Client: Which surface of the target does this antibody Fv cover?

Consultant: A run of loop residues and a neighbouring helix on an immunity 53 family protein from Cytophagales, possibly one domain of it. The structures and outcomes here are model predictions, with no experimental testing behind them.

Client: Here is the target: MNDQDTKNINILQWLQEWYQSQCNGDWEHQYGISINTLDNLGWDLKIDIYNTELEGLEIDYQVVEVNENDWYGFKADRYKYEAFGDPTKLETLIKKFKEIVESISISE

And the starting Fv: VH: EVKLVESGGDLVKPGGSLKLSCAASGFLFDILAMSWVRQTPDKRLEWVATISADGSDTYYPDSVKGRFTISRDNAKNTLYLQIDSLKSEDTAIYFCARKLGIYAMDYWGQGTSVTVSS VL: DIVMTQSPATLSVTPGDRVSLSCRASQTVSDNLHWYQQKSHESPRLLIKFVTKLLSGIPSRFSGSGSGSDFTLSINSVEPEDVGVYYCQNRDGNGYTFGGGTKLEIK

Consultant: Numbering is sequential along each chain. Binder residues carry HC or LC, for heavy or light chain; unlabelled residues are the target's.

Client: What does HC p.Phe27Leu / LC p.Phe50Ile do?

Consultant: It is predicted to be very harmful, leaving no reliable binding pose. Originally, HC Phe27 in CDR-H1 rests against Ser103, and LC Phe50 in CDR-L2 covers Glu55, Gly56 and Arg78. Smaller aliphatic side chains may not replace those flat rings, though either substitution could be responsible.

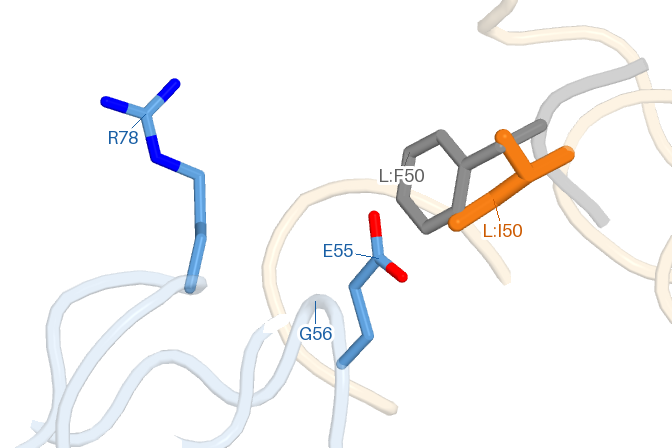
LC p.Phe50Ile near Glu55, Gly56 and Arg78, with the old side chain gray, the new orange and target residues blue. Each close-up shows one of several predicted models, with close polar atoms joined by dashes; the text counts only contacts that most of the models share.

Client: And HC p.Phe27Tyr/p.Leu100Tyr with LC p.Lys53Leu?

Consultant: This ranks far lower than the start, without a dependable pose. HC Leu100 in CDR-H3 lies against Gly56, where tyrosine may be too bulky. Leucine also cannot reproduce LC Lys53's salt bridge to Glu55 or hydrogen bond to Asn51.

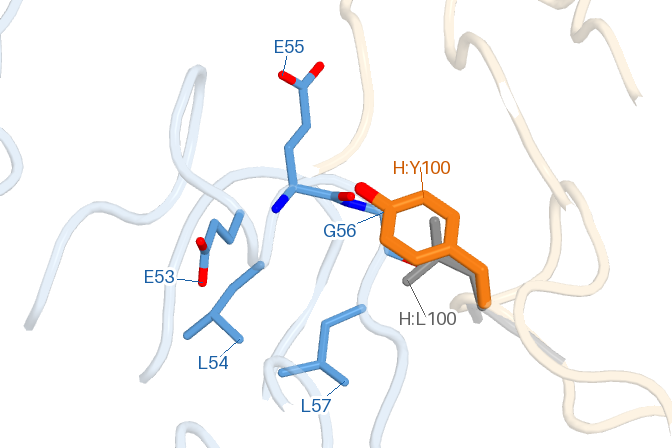
HC p.Leu100Tyr overlaid on the earlier pose, beside Glu53 through Leu57.

Client: What about HC p.Ala104Phe / LC p.Leu55Gln?

Consultant: The pair is predicted to be helpful and becomes the current lead. Neither original residue touches the target steadily. HC Phe104 now reaches Gly56, whose lack of a side chain plausibly lets a ring approach. HC Leu100 adds packing on Leu57 and Ile104 and a backbone hydrogen bond with Glu58. LC Gln55 makes no steady contact, but may contribute indirectly.

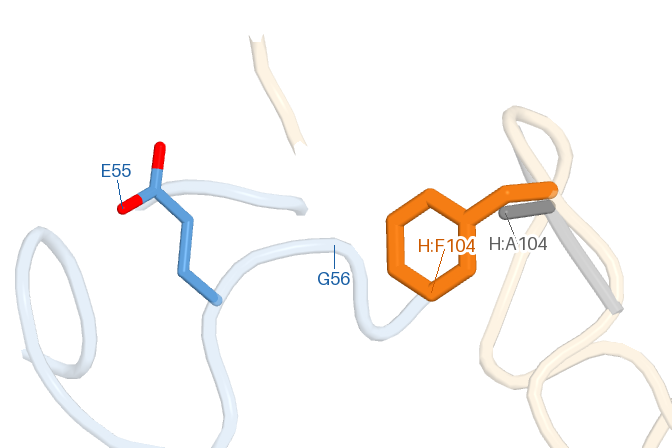
HC p.Ala104Phe near Glu55 and Gly56.

Client: From there, HC p.Asp106Leu / LC p.Lys53Ser?

Consultant: That ranks far lower. HC Leu106 packs against the target's Ile106, which aspartate only grazed, but LC Ser53 gives up the bonds to Glu55 and Asn51. HC Phe104 also leaves Gly56, and framework LC Lys49 loses its hydrogen bond to Glu55's backbone. The polar losses probably outweigh the new packing.

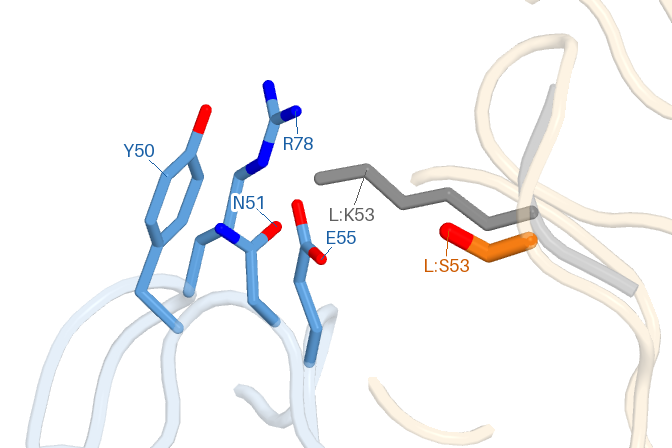
LC p.Lys53Ser with Tyr50, Asn51, Glu55 and Arg78.

Client: How does HC p.Phe27Ile/p.Tyr103Trp fare?

Consultant: It is predicted to be harmful. HC Ile27 loses Ser103, while HC Trp103 keeps tyrosine's Gly56 contact but not Arg78. Hydrogen bonds from HC Leu28 to Ser103 and HC Arg98 to Ile104 also disappear, suggesting a looser hold on the helix.

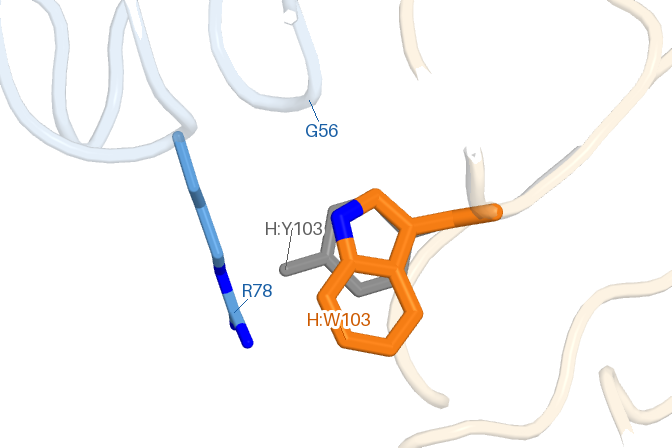
HC p.Tyr103Trp beside Gly56 and Arg78.

Client: And HC p.Arg98Trp/p.Asp106Val?

Consultant: It ranks lower. Tryptophan still packs on Ile104 but lacks HC Arg98's hydrogen bonds to the backbone of Ser103 and Ile104; arginine probably suits the exposed carbonyls at this helix end. HC Val106 makes no steady contact, and the HC Phe104 and LC Lys49 contacts with Gly56 and Glu55 go too.

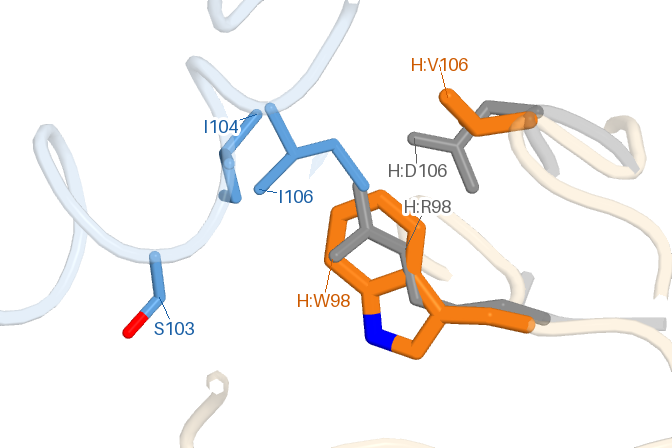
HC p.Arg98Trp/p.Asp106Val near Ser103, Ile104 and Ile106.

Client: What happens with HC p.Phe27Gly/p.Ile31Leu?

Consultant: The combination is predicted to be harmless, ranking about level, so the current lead stays. HC Gly27 only brushes Ser103, and two hydrogen bonds to the helix vanish. However, HC Leu31 settles against Ile59, Gln62 and Phe74, where isoleucine made at most glancing contact. That gain may offset the losses.

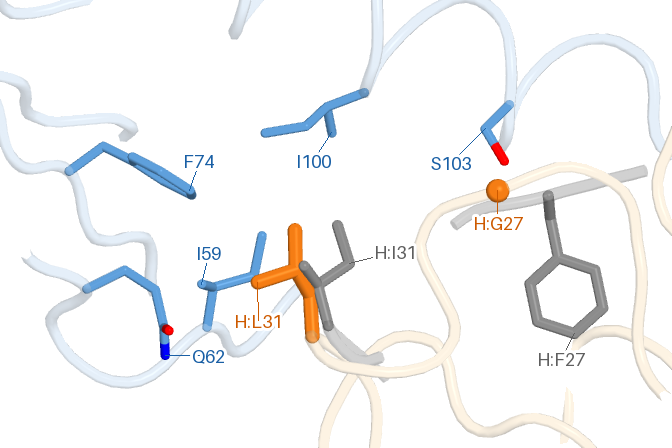
HC p.Phe27Gly/p.Ile31Leu with Ile59, Gln62, Phe74, Ile100 and Ser103.

Client: Next, HC p.Leu100Pro/p.Ile102Leu?

Consultant: The prediction is harmful. HC Pro100 retains the Glu58 backbone bond and Ile104 contact but loses Gly56 and Leu57, perhaps for lack of reach. HC Leu102 packs on Glu58 as isoleucine did, while HC Leu28 slips off Ile100.

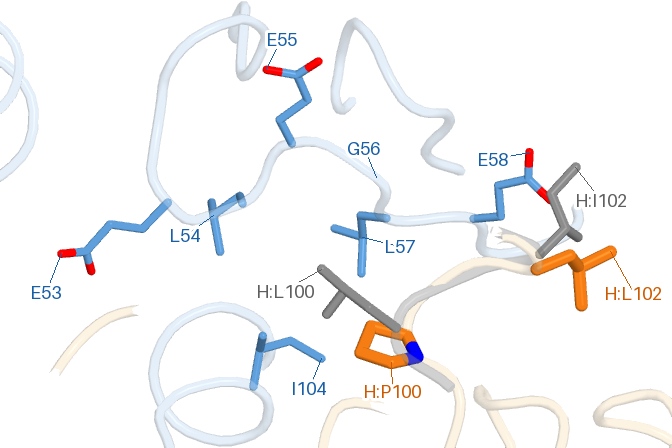
HC p.Leu100Pro/p.Ile102Leu near Glu53 through Glu58 and Ile104.

Client: And HC p.Ile102Thr/p.Tyr103Arg with LC p.Gly93Asn?

Consultant: This ranks higher and becomes the current lead. HC Thr102 adds hydrogen bonds to Glu58 where isoleucine only packed. HC Arg103 trades tyrosine's packing on Gly56 and Arg78 for a Glu58 salt bridge, despite Arg78's nearby positive charge. LC Asn93 has no steady target contact. Giving the carboxylate polar partners is the likely benefit.

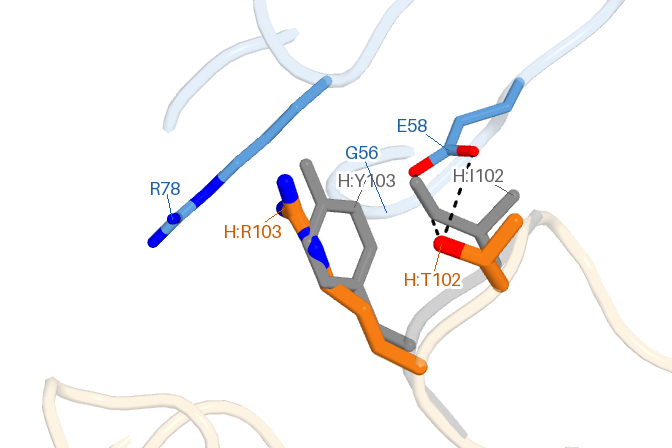
HC p.Ile102Thr/p.Tyr103Arg with Gly56, Glu58 and Arg78.

Client: What of HC p.Leu100Ser/p.Gly101His?

Consultant: It is predicted to be very harmful, and no credible pose emerges. Serine offers little to replace HC Leu100's packing on Leu57 and Ile104. HC Gly101 bonds backbone to backbone with Gly56, an approach that may leave no room for histidine.

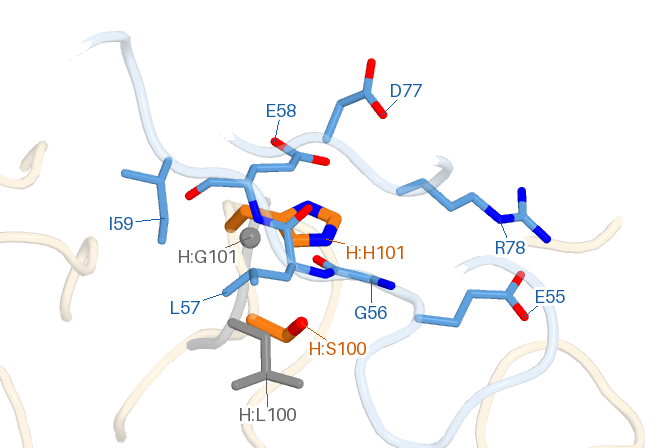
HC p.Leu100Ser/p.Gly101His overlaid on the earlier pose, near Glu55 through Ile59 and Arg78.

Client: How about HC p.Leu28Ile / LC p.Phe50Leu?

Consultant: This round ranks far lower. HC Ile28 preserves leucine's contacts with Glu99, Ile100 and Ser103, but LC Leu50 keeps only Glu55, losing Gly56 and Arg78. The salt bridges from HC Arg103 to Glu58 and LC Asp31 to Arg78 also break. That points toward the missing ring, without isolating it.

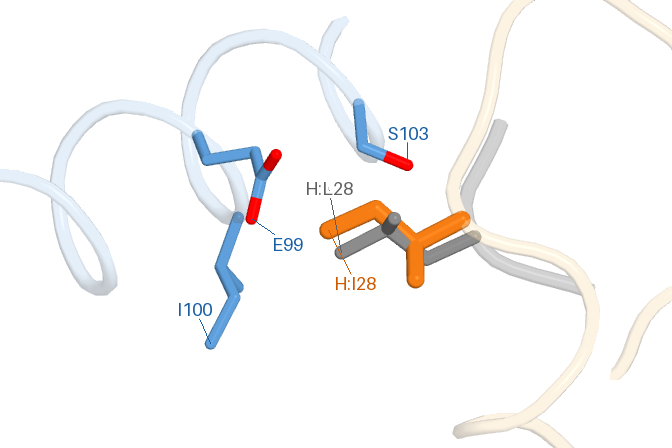
HC p.Leu28Ile against Glu99, Ile100 and Ser103.

Client: And HC p.Leu28Thr/p.Thr102Ile?

Consultant: It ranks far lower, with no trustworthy pose. Threonine offers the helix less hydrophobic surface than HC Leu28, and isoleucine removes the hydroxyl that HC Thr102 presents to Glu58. Earlier leads accommodate HC Ile102, so suspicion leans toward HC Thr28.

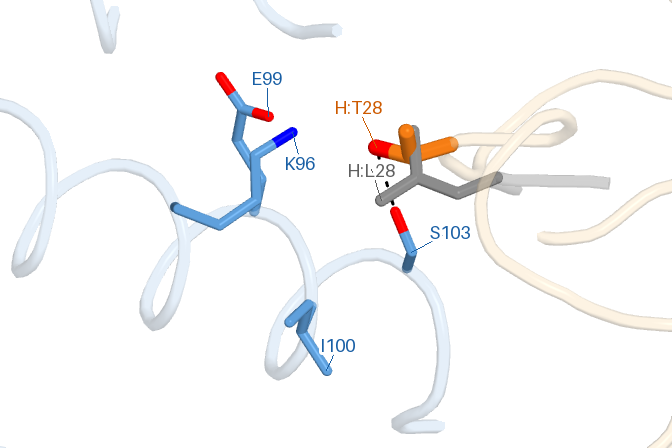
HC p.Leu28Thr near Lys96, Glu99, Ile100 and Ser103.

Client: What does HC p.Gly101Arg/p.Tyr107Leu give?

Consultant: A very harmful prediction, with the pose again unresolved. Arginine may crowd HC Gly101's backbone pairing with Gly56, and the other substitution removes the HC Tyr107 ring that rests on Ile106.

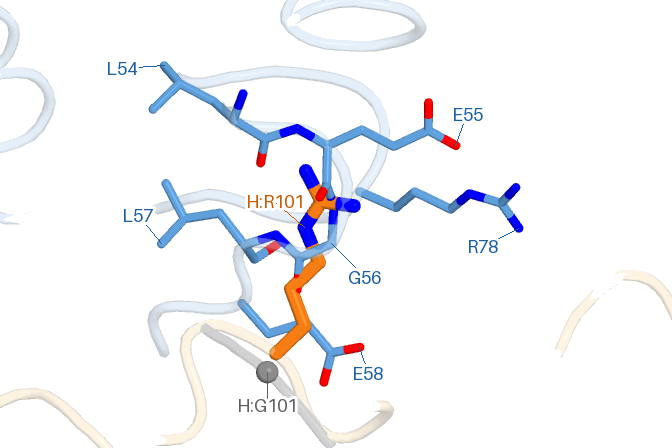
HC p.Gly101Arg overlaid on the earlier pose, beside Leu54 through Glu58 and Arg78.

Client: And HC p.Gly26Asp/p.Arg103Ser/p.Tyr107Val?

Consultant: Together they rank lower. HC Asp26 skims the target's Ser103 just as glycine did. HC Ser103 loses the Glu58 salt bridge and HC Val107 loses Ile106, both presumably too short. A new hydrogen bond from LC Lys53 to Tyr50 apparently does not compensate.

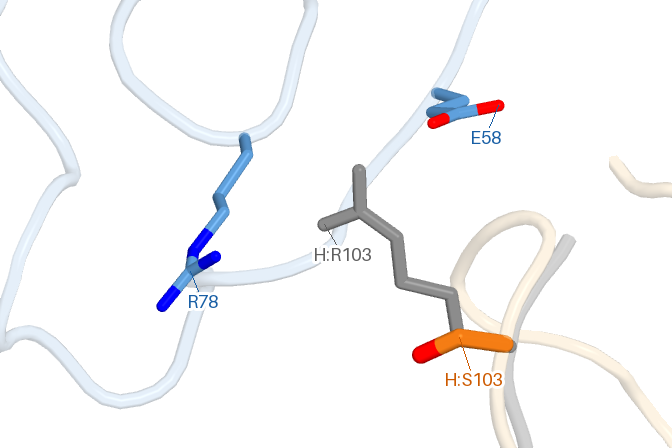
HC p.Arg103Ser with Glu58 and Arg78.

Client: What about HC p.Leu100Arg / LC p.Lys49Arg?

Consultant: These are predicted to be very harmful, yielding no convincing pose. HC Arg100 would put a charge against hydrophobic Leu57 and Ile104. LC Arg49 keeps lysine's charge, but its broader tip may disturb the hydrogen bonds to the Glu53 and Glu55 backbone.

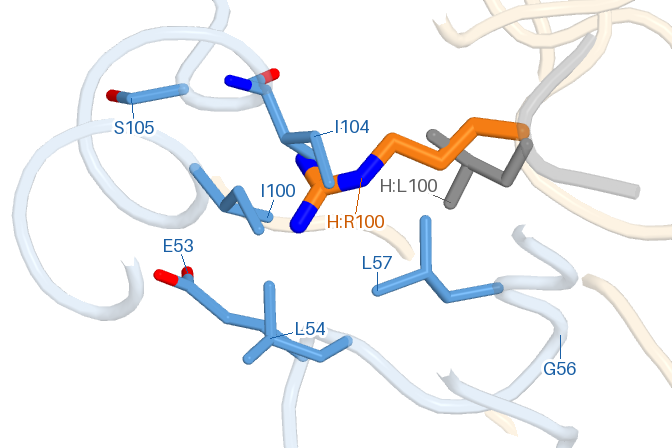
HC p.Leu100Arg overlaid on the earlier pose, near Gly56, Leu57, Ile100 and Ile104.

Client: And HC p.Thr102Arg/p.Arg103Tyr with LC p.Asn94Gln?

Consultant: This is predicted to be harmless, about even with the current lead, which stays. The Glu58 salt bridge moves to HC Arg102, while HC Tyr103 hydrogen-bonds to Glu58 and packs on Gly56 and Arg78. LC Gln94, like asparagine, has no steady contact. Glu58 seems to accept its positive partner from either position.

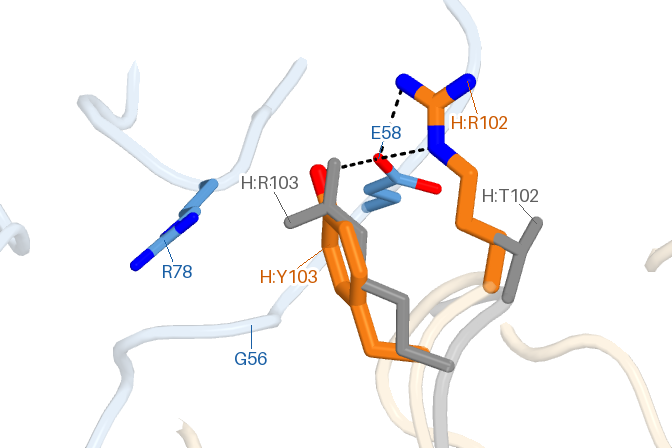
HC p.Thr102Arg/p.Arg103Tyr with Gly56, Glu58 and Arg78.

Client: How does LC p.Asn32Asp/p.Gly95Ile do?

Consultant: It ranks higher and becomes the current lead. These positions, in CDR-L1 and CDR-L3, have no steady target contact before or after, so contacts do not explain the gain.

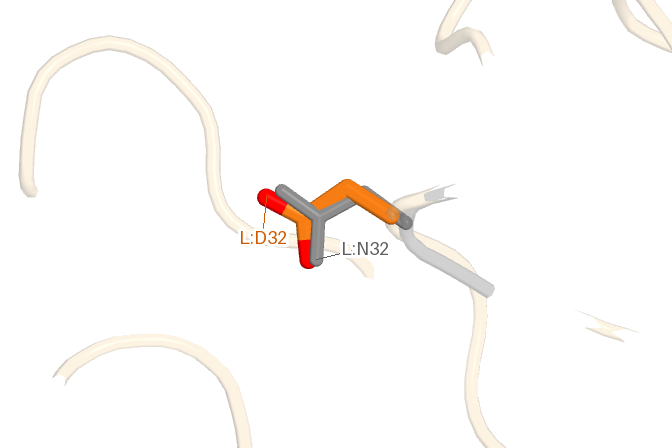
LC p.Asn32Asp, with no target residue close enough to draw.

Client: Which design is best overall?

Consultant: That one, ranking far higher than the start, with a confidently predicted interface. It carries HC p.Ile102Thr/p.Tyr103Arg/p.Ala104Phe and LC p.Asn32Asp/p.Leu55Gln/p.Gly93Asn/p.Gly95Ile.

Its sequence: VH: EVKLVESGGDLVKPGGSLKLSCAASGFLFDILAMSWVRQTPDKRLEWVATISADGSDTYYPDSVKGRFTISRDNAKNTLYLQIDSLKSEDTAIYFCARKLGTRFMDYWGQGTSVTVSS VL: DIVMTQSPATLSVTPGDRVSLSCRASQTVSDDLHWYQQKSHESPRLLIKFVTKLQSGIPSRFSGSGSGSDFTLSINSVEPEDVGVYYCQNRDNNIYTFGGGTKLEIK

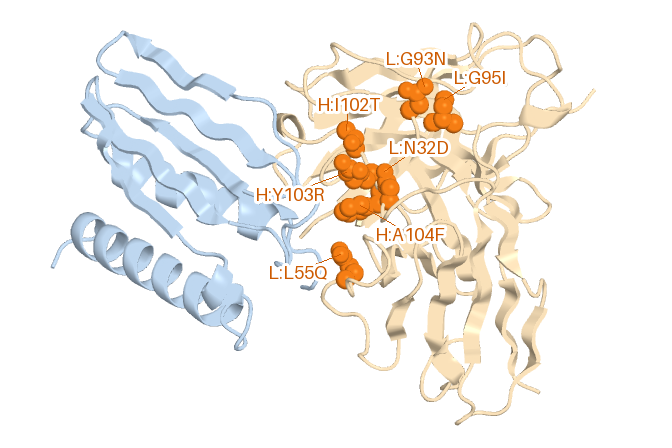
The final complex, target pale blue and binder pale orange, with side chains that differ from the start as orange spheres.

Client: So what does this target want from a binder?

Consultant: Every round combines substitutions, so individual preferences are inferred. On the loop, the predictions favor polar partners for Glu58 at HC 102 and 103, including an arginine; rings against Gly56 at HC 104 and LC 50; lysines at LC 49 and 53 around Glu55; and LC Asp31 opposite Arg78. HC Leu100 spans Leu57 and Ile104, with HC Gly101 allowing close backbone pairing.

Around the helix, they favor hydrophobic packing from HC Leu28 and HC Tyr107, plus HC Arg98's hydrogen bonds to the backbone. HC Phe27 appears dispensable, at least alongside HC Leu31. They argue against replacing HC Leu100 or HC Gly101, removing the LC Phe50 ring, or trading the charged anchors for hydrophobic packing.